Student: The target is the Protein Smg homolog from Neisseria meningitidis serogroup B.

Target sequence: MTEVIAYLIEHFQDFDTCPPPEDLGMLLEEAGFDTMEIGNTLMMMEVLLNSSEFSAEPADSGALRVYSKEETDNLPQEVMGLMQYLIEEKAVSCEQREIIIHALMHIPGDEITVDTAKVLTLLLLWANKSELPVLVGDELMSALLLDNKPTMN

Starting minibinder sequence: SLEEVIRQLEALDRIHRRIVADIRADPGLSEEEQARRAARHDSIFGGVRRWYLRVIARLRAEQQ

Predicted structure:
């Protein structure tokens, strides 16, 4: 999954420069990516596009986010922990956090994982035309994966 | 496998329907804005669906 995202960041500046979904799928196949990974990426891009169109007002000063019952019923604790981590590290804004959470609530519950949340975060940062999308993505993913592996997260 | 790709397309169909339903039920959007956003997602989903159908057709041909 993250390999497909790294490819997109390397070859395209943002969503606006990507080919339409059908052509993008074929391009990713030609690049040698797995069909299931390509499909999941295309799905997450659509979900993220929908969530980016919502004008979410920041819920607070960014200290702690209070989750609704529906959110706690559907979001694993480790995903909520990742969202807090990203805010504390200033990797995302409160507005971006709300977009990611909204997107997560629209995918199947068994696909709401830390890995999915990381992919959506990278896609959103890339979609917002970040100045350093490849470096931020690689460092973010490396740091999160290393922190999780030793501590059994 | 062909079965896994078909299941993934079915999951995408369910997500798409939920997104469009949520847009059309959004009280903060005018009917015109609801229609515009729904049409855009229908167009994008159509592209993703066409890609899946090409993959499925290829996999079926390879099984023969």
């Amino acid at each position: 999954m993250t390999e497909v995202i790294a490819y997109l960041i390397e070859h395209f500046q943002d969503f606006d420069t990507c080919p339409p979904p059908e052509d993008l799928g074929m391009l990713l196949e030609e690049a040698g990516f797995d069909t299931m990974e390509i499909g999941n990426t295309l799905m997450m891009m659509e979900v993220l596009l929908n969530s980016s169109e919502f004008s979410a007002e920041p819920a607070d000063s960014g200290a702690l986010r209070v989750y609704s019952k529906e959110e706690t019923d559907n979001l694993p604790q480790e995903v909520m922990g990742l969202m807090q981590y990203l805010i504390e590290e200033k990797a995302v804004s409160c507005e971006q956090r709300e977009i990611i959470i909204h997107a997560l609530m629209h995918i199947p519950g068994d696909e709401i994982t830390v890995d999915t949340a990381k992919v959506l975060t990278l896609l959103l940062l890339w979609a917002n035309k970040s100045e350093l999308p490849v470096l931020v993505g690689d460092e973010l993913m490396s740091a999160l994966l290393l922190d999780n592996k030793p501590t059994m997260n | 496998s062909l079965e896994e790709v078909i299941r993934q397309l079915e999951a995408l169909d369910r997500i798409h329907r939920r997104i469009v339903a949520d847009i059309r039920a959004d009280p903060g959007l005018s009917e015109e804005e609801q229609a515009r956003r729904a049409a855009r997602h229908d167009s994008i989903f159509g592209g993703v669906r066409r890609w899946y159908l090409r993959v499925i057709a290829r996999l079926r041909a390879e099984q023969q």

Tutor: Every structure and binding effect discussed here is computed, and none is measured.

Student: What would you expect from the binder change W51N?

Tutor: Expect far weaker binding. The binder's Trp51, on its second helix, lies against target Glu22, Gly25, Met26, Glu29, Thr35, Ile38, Gly39 and Leu42, and hydrogen-bonds to Glu29 and the Gly25 backbone. Asparagine is presumably too small and polar to fill that site, and the mutant cannot be placed reliably on the target. The starting design remains our reference.

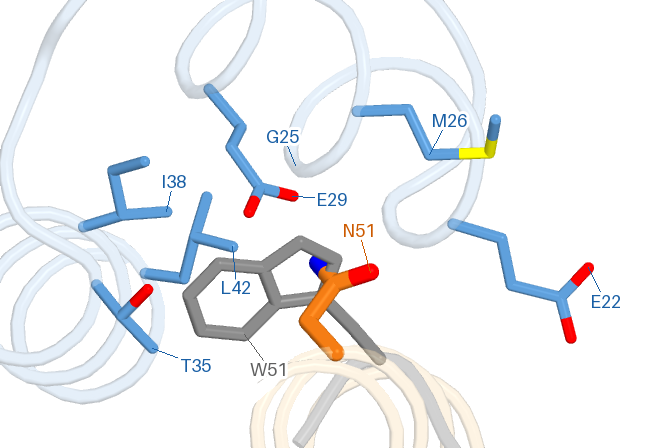
W51N near target Gly25, Met26, Glu29 and Leu42, with the old side chain gray, the new one orange and target residues blue. Each close-up shows one of several predicted models, with close polar atoms joined by dashes; the text counts only contacts that most of the models share.

Student: Would you expect R18I with R50K to destabilise the complex?

Tutor: Yes, it is likely destabilised. Binder Arg18, on the first helix, touches target His106 and hydrogen-bonds to the Met105 backbone, whereas isoleucine finds no lasting partner. On the second helix, Lys50 still touches target Glu22 but lacks arginine's salt bridge. Either loss could be responsible.

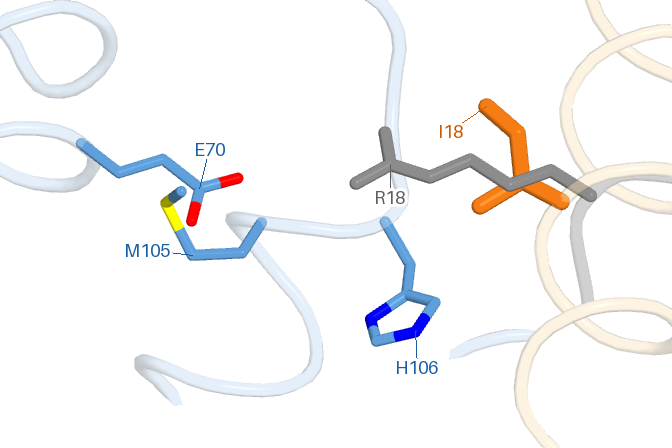
R18I beside target Glu70, Met105 and His106.

Student: Is E4V with R50E predicted to gain affinity?

Tutor: No, predicted affinity falls. Valine preserves the contact between binder position 4 and target Met36. Binder Glu50, however, puts a negative charge beside target Glu22, where there was a salt bridge. Repulsion is a plausible cause, though this mutant doesn't separate the two changes.

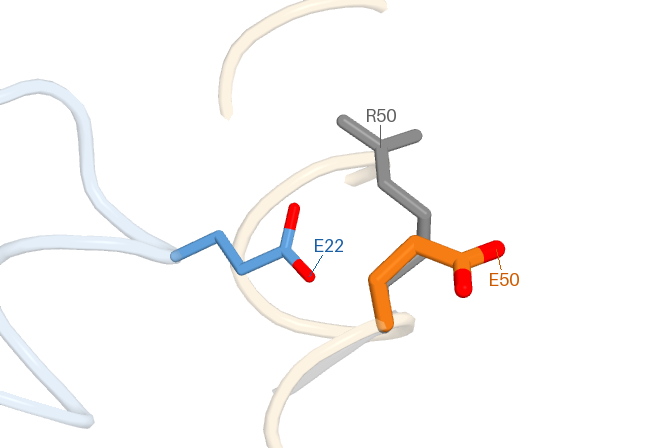
R50E beside target Glu22.

Student: Would you expect R58Y to bind less well than the reference?

Tutor: Yes, much weaker binding is predicted. Arg58, late in the binder's second helix, forms a salt bridge with target Glu29. Tyrosine is bulky and uncharged, and no dependable bound arrangement emerges with it, which suggests that the charge pair matters.

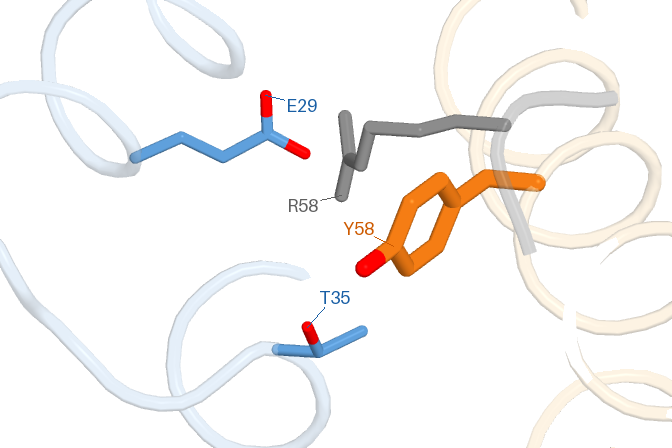
R58Y near target Glu29 and Thr35.

Student: What should I expect from S1G together with I15V?

Tutor: Expect stronger binding, so this mutant becomes the reference. Binder position 1 has no persistent target contact either way. Val15, on the first helix, meets target Met43 and Pro108 just as isoleucine does, while binder Val5 now reaches target Thr35. The smaller side chain may let the helix settle differently, but the contacts don't clearly explain the gain or assign it to either change.

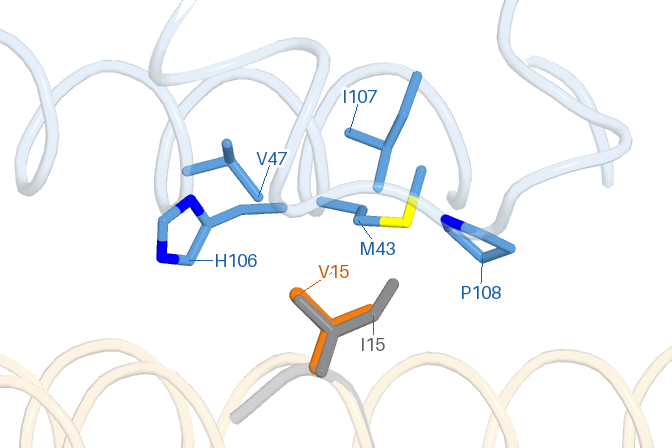
I15V among target Met43, Val47, His106, Ile107 and Pro108.

Student: Would you expect R37H plus R40Y to make the complex less stable?

Tutor: Yes, likely far less stable. Both arginines sit on the binder's second helix and form salt bridges with target Glu53. Their replacements only graze that residue, and binder His16 also loses its hydrogen bond to target Glu46. Long, positive side chains seem to suit this acidic spot better than rings do.

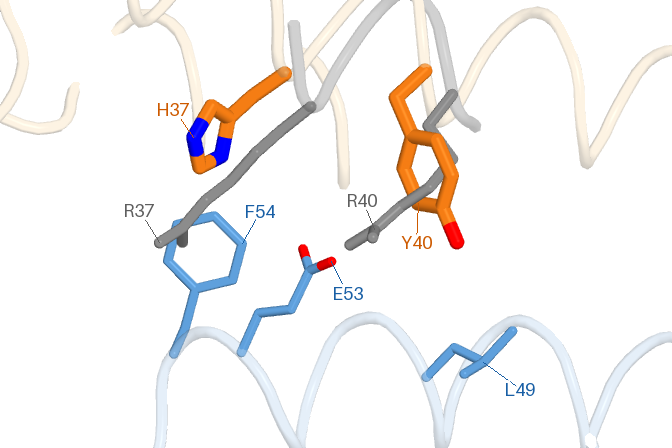
R37H and R40Y near target Leu49, Glu53 and Phe54.

Student: Is W51S predicted to be a gain-of-affinity change?

Tutor: No, it sharply reduces predicted affinity. As with asparagine, there is no trustworthy placement of the binder. Serine can form hydrogen bonds, but it has nothing like the broad ring that tryptophan lays across the target from Glu22 to Leu42. Both mutants point to a need for that surface.

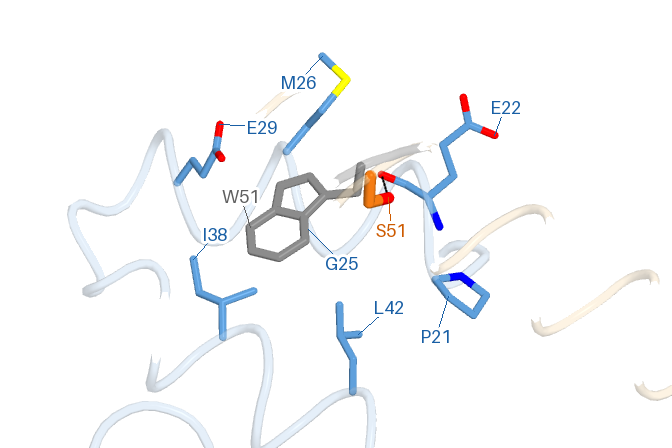
W51S among target Pro21, Glu22, Gly25, Met26, Glu29, Ile38 and Leu42.

Student: Is R50D predicted to bind less well than the reference?

Tutor: Yes, weaker binding is expected. Aspartate replaces the salt bridge to target Glu22 with a like charge, and binder Val5 leaves target Thr35. Here the change at position 50 stands alone, which strengthens the inference that an acid is unwelcome there.

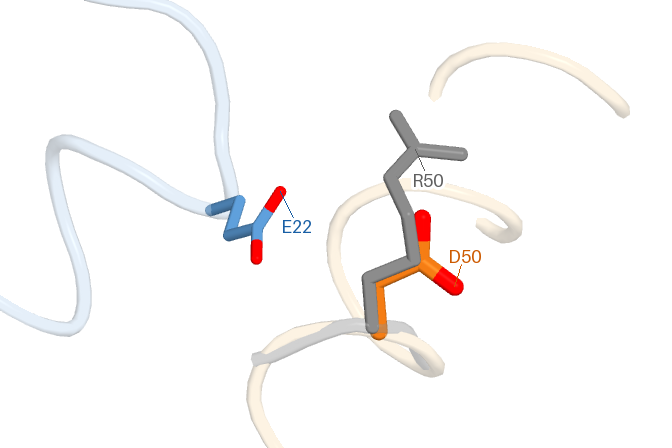
R50D beside target Glu22.

Student: What would happen with E4D and I23R?

Tutor: Expect much weaker binding. On the binder's first helix, Ile23 only brushes target Asn50, while arginine hydrogen-bonds to it and forms a salt bridge with target Glu53. But the shorter Asp4 loses target Met36, and binder Gln8 loses its hydrogen bond to that residue's backbone as other contacts shift. Whichever change is responsible, an added salt bridge doesn't guarantee a better design.

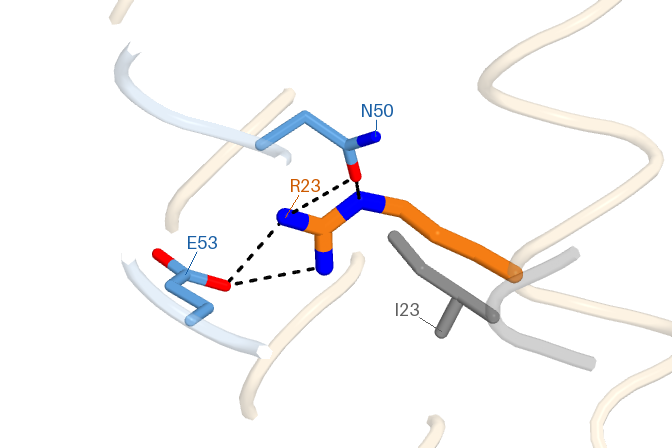
I23R near target Asn50 and Glu53.

Student: Would you expect Q8D to destabilise the complex?

Tutor: No, stability likely stays about the same, and the reference is kept. Binder Gln8 hydrogen-bonds to target Asn40 and the Met36 backbone. Aspartate still touches Met36, but gives up both bonds and sits near the like charge of target Glu111. The contacts don't explain why that is tolerated.

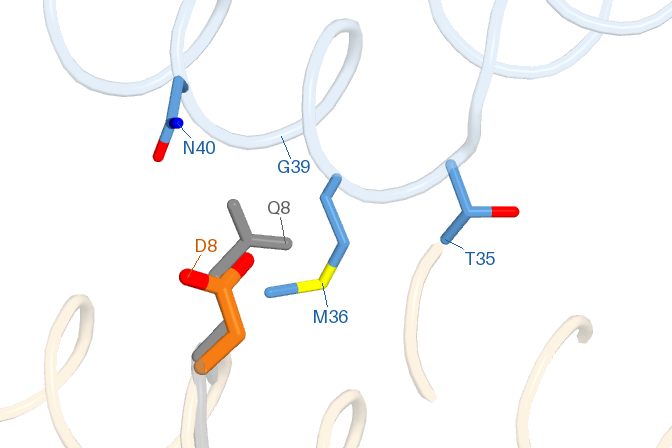
Q8D near target Thr35, Met36, Gly39 and Asn40.

Student: Does H41Y raise predicted affinity?

Tutor: No, computed affinity drops steeply. His41, on the binder's second helix, hydrogen-bonds to target Glu46 and rests against Glu46, Leu49 and Asn50. Tyrosine keeps only Asn50 of these and bonds to target Glu53 instead. The binder's first helix loses contacts too, so the larger ring may disturb how the helices sit.

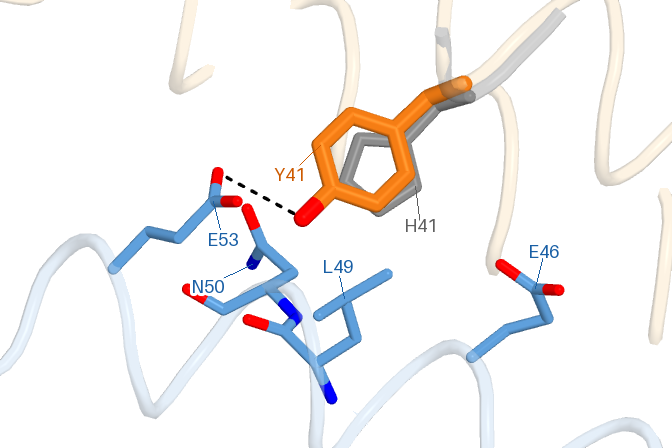
H41Y among target Glu46, Leu49, Asn50 and Glu53.

Student: Would you anticipate poorer binding from R18N with R37N?

Tutor: Yes, far poorer binding is predicted. Binder Arg18 reaches target Met105 and His106, and binder Arg37 pairs with target Glu53. Neither asparagine holds on to the target, probably because each is short and neutral. How the cost divides between them is unknown.

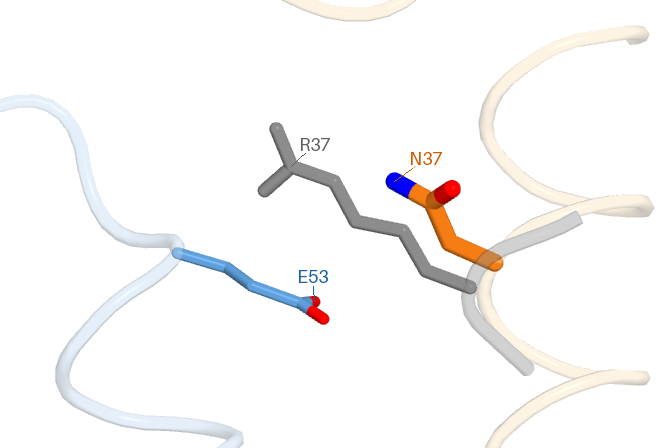
R37N beside target Glu53.

Student: What would you expect from H16R and I19T together?

Tutor: Much weaker binding is predicted. In the reference, binder His16 hydrogen-bonds to target Glu46, and binder Ile19 nestles against target Glu46, Val47 and Asn50. Arg16 makes no stable contact despite its complementary charge, and the smaller, more polar Thr19 only skims target Asn50 and His106. Together they appear to loosen the first helix's fit.

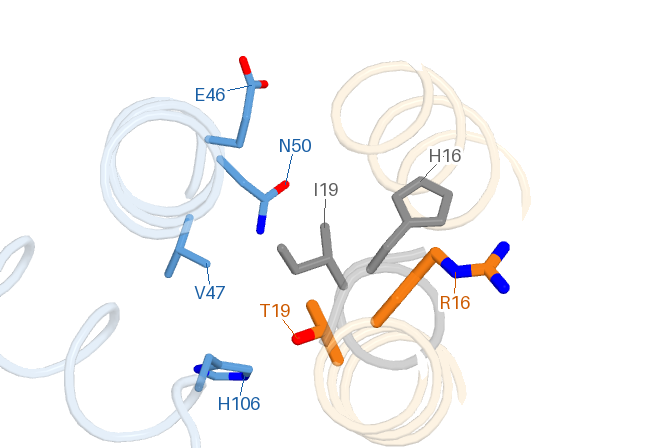
H16R and I19T near target Glu46, Val47, Asn50 and His106.

Student: Is R54W likely to destabilise the complex?

Tutor: Yes, the predicted loss is large. Arg54, on the binder's second helix, lies against target Met26. Tryptophan keeps that contact and adds target Glu29, but binder Trp51 loses its hydrogen bond to Glu29. The new ring may intrude on its neighbour, and it also removes a positive charge from an acidic region.

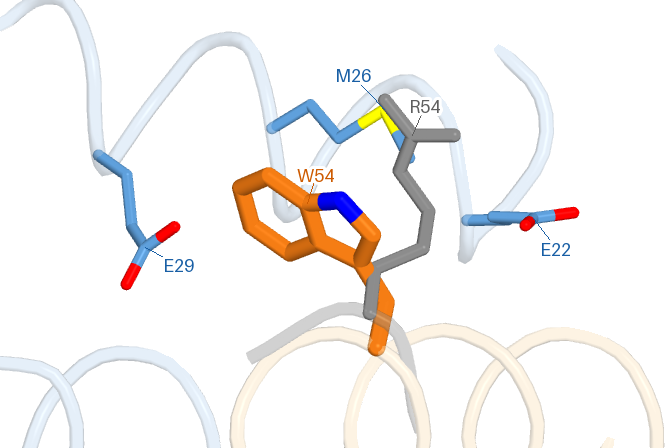
R54W near target Glu22, Met26 and Glu29.

Student: Is H41M expected to be a gain-of-affinity change?

Tutor: Yes, predicted affinity improves, and Met41 joins Gly1 and Val15 in the reference. Of histidine's partners, methionine retains only target Asn50. Elsewhere, binder Arg18 gains a salt bridge to target Glu70, binder Ile19 meets target His106, and binder Phe45 meets target Glu46, although some first-helix contacts go, including Val15 with target Met43. Tyrosine and methionine both give up the Glu46 hydrogen bond, so their difference may lie in a flexible chain fitting where a large ring cannot.

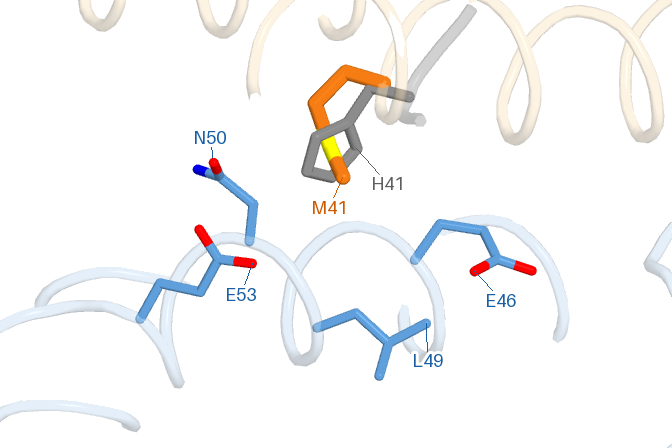
H41M among target Glu46, Leu49, Asn50 and Glu53.

Student: Would R54L be expected to bind less well than this reference?

Tutor: Yes, far weaker binding is predicted. In this reference, binder Arg54 touches target Met26 and forms a salt bridge with target Glu22. With leucine, the binder's position on the target becomes uncertain. Since tryptophan also fares badly, hydrophobic contact seems a poor substitute for arginine's charge and reach.

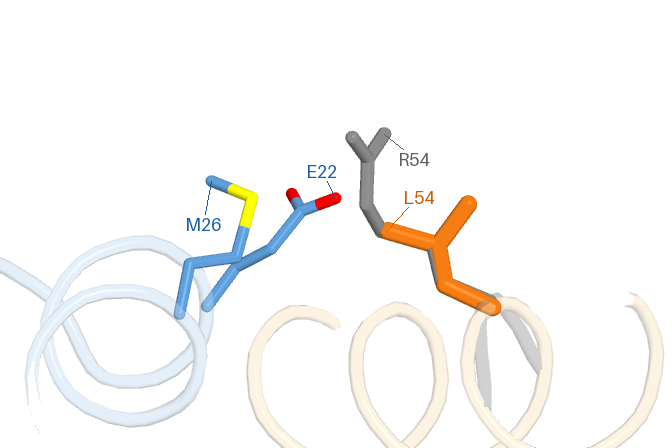
R54L, laid onto the reference's pose, near target Glu22 and Met26.

Student: What would you expect from I44R?

Tutor: Stronger binding is expected, and the change is kept. Ile44, on the binder's second helix, merely touches target Glu46. Arginine forms a salt bridge with it and also lies along target Pro21 and Leu49, while binder Arg40 gains contact with Leu49. Its hydrocarbon stem plausibly supplies packing while its tip complements the acid.

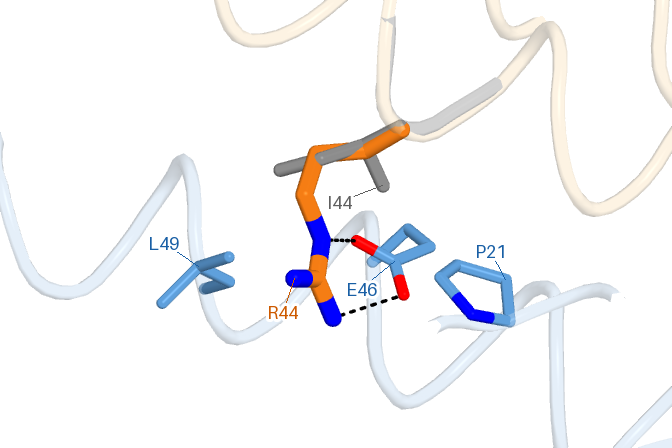
I44R near target Pro21, Glu46 and Leu49.

Student: Which design is best overall?

Tutor: The one carrying S1G, I15V, H41M and I44R. It is predicted to bind far better than the start, with a confidently modelled interface.

Its sequence: GLEEVIRQLEALDRVHRRIVADIRADPGLSEEEQARRAARMDSRFGGVRRWYLRVIARLRAEQQ

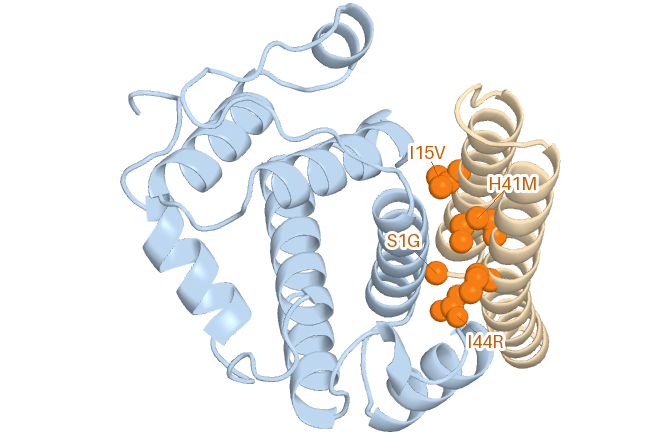
The whole final complex, with the target pale blue, the binder pale orange and the side chains that differ from the start as orange spheres.

Student: So what does this target want from a binder?

Tutor: The predictions favor tryptophan at binder position 51, covering the target surface around Gly25, Met26, Ile38 and Leu42. Along the same helix, they favor arginines facing the target's acids: 50 and 54 toward Glu22, 58 toward Glu29, 44 toward Glu46, and 37 and 40 toward Glu53. At binder position 41, methionine does better than histidine or tyrosine.

On the first helix, the favored design sets Val15 against target Pro108, Ile19 against target Val47, and Arg18 against target Glu70 and His106. Support for those three, and for binder positions 37 and 40, comes from paired changes, so their individual roles are less certain. Binder position 8 tolerates aspartate.

The predictions argue against small polar residues at binder position 51, acids at 50, tyrosine at 41, and trading the interface arginines for uncharged side chains. Added positive charge appears to help only where it reaches a target acid and the surrounding packing is preserved.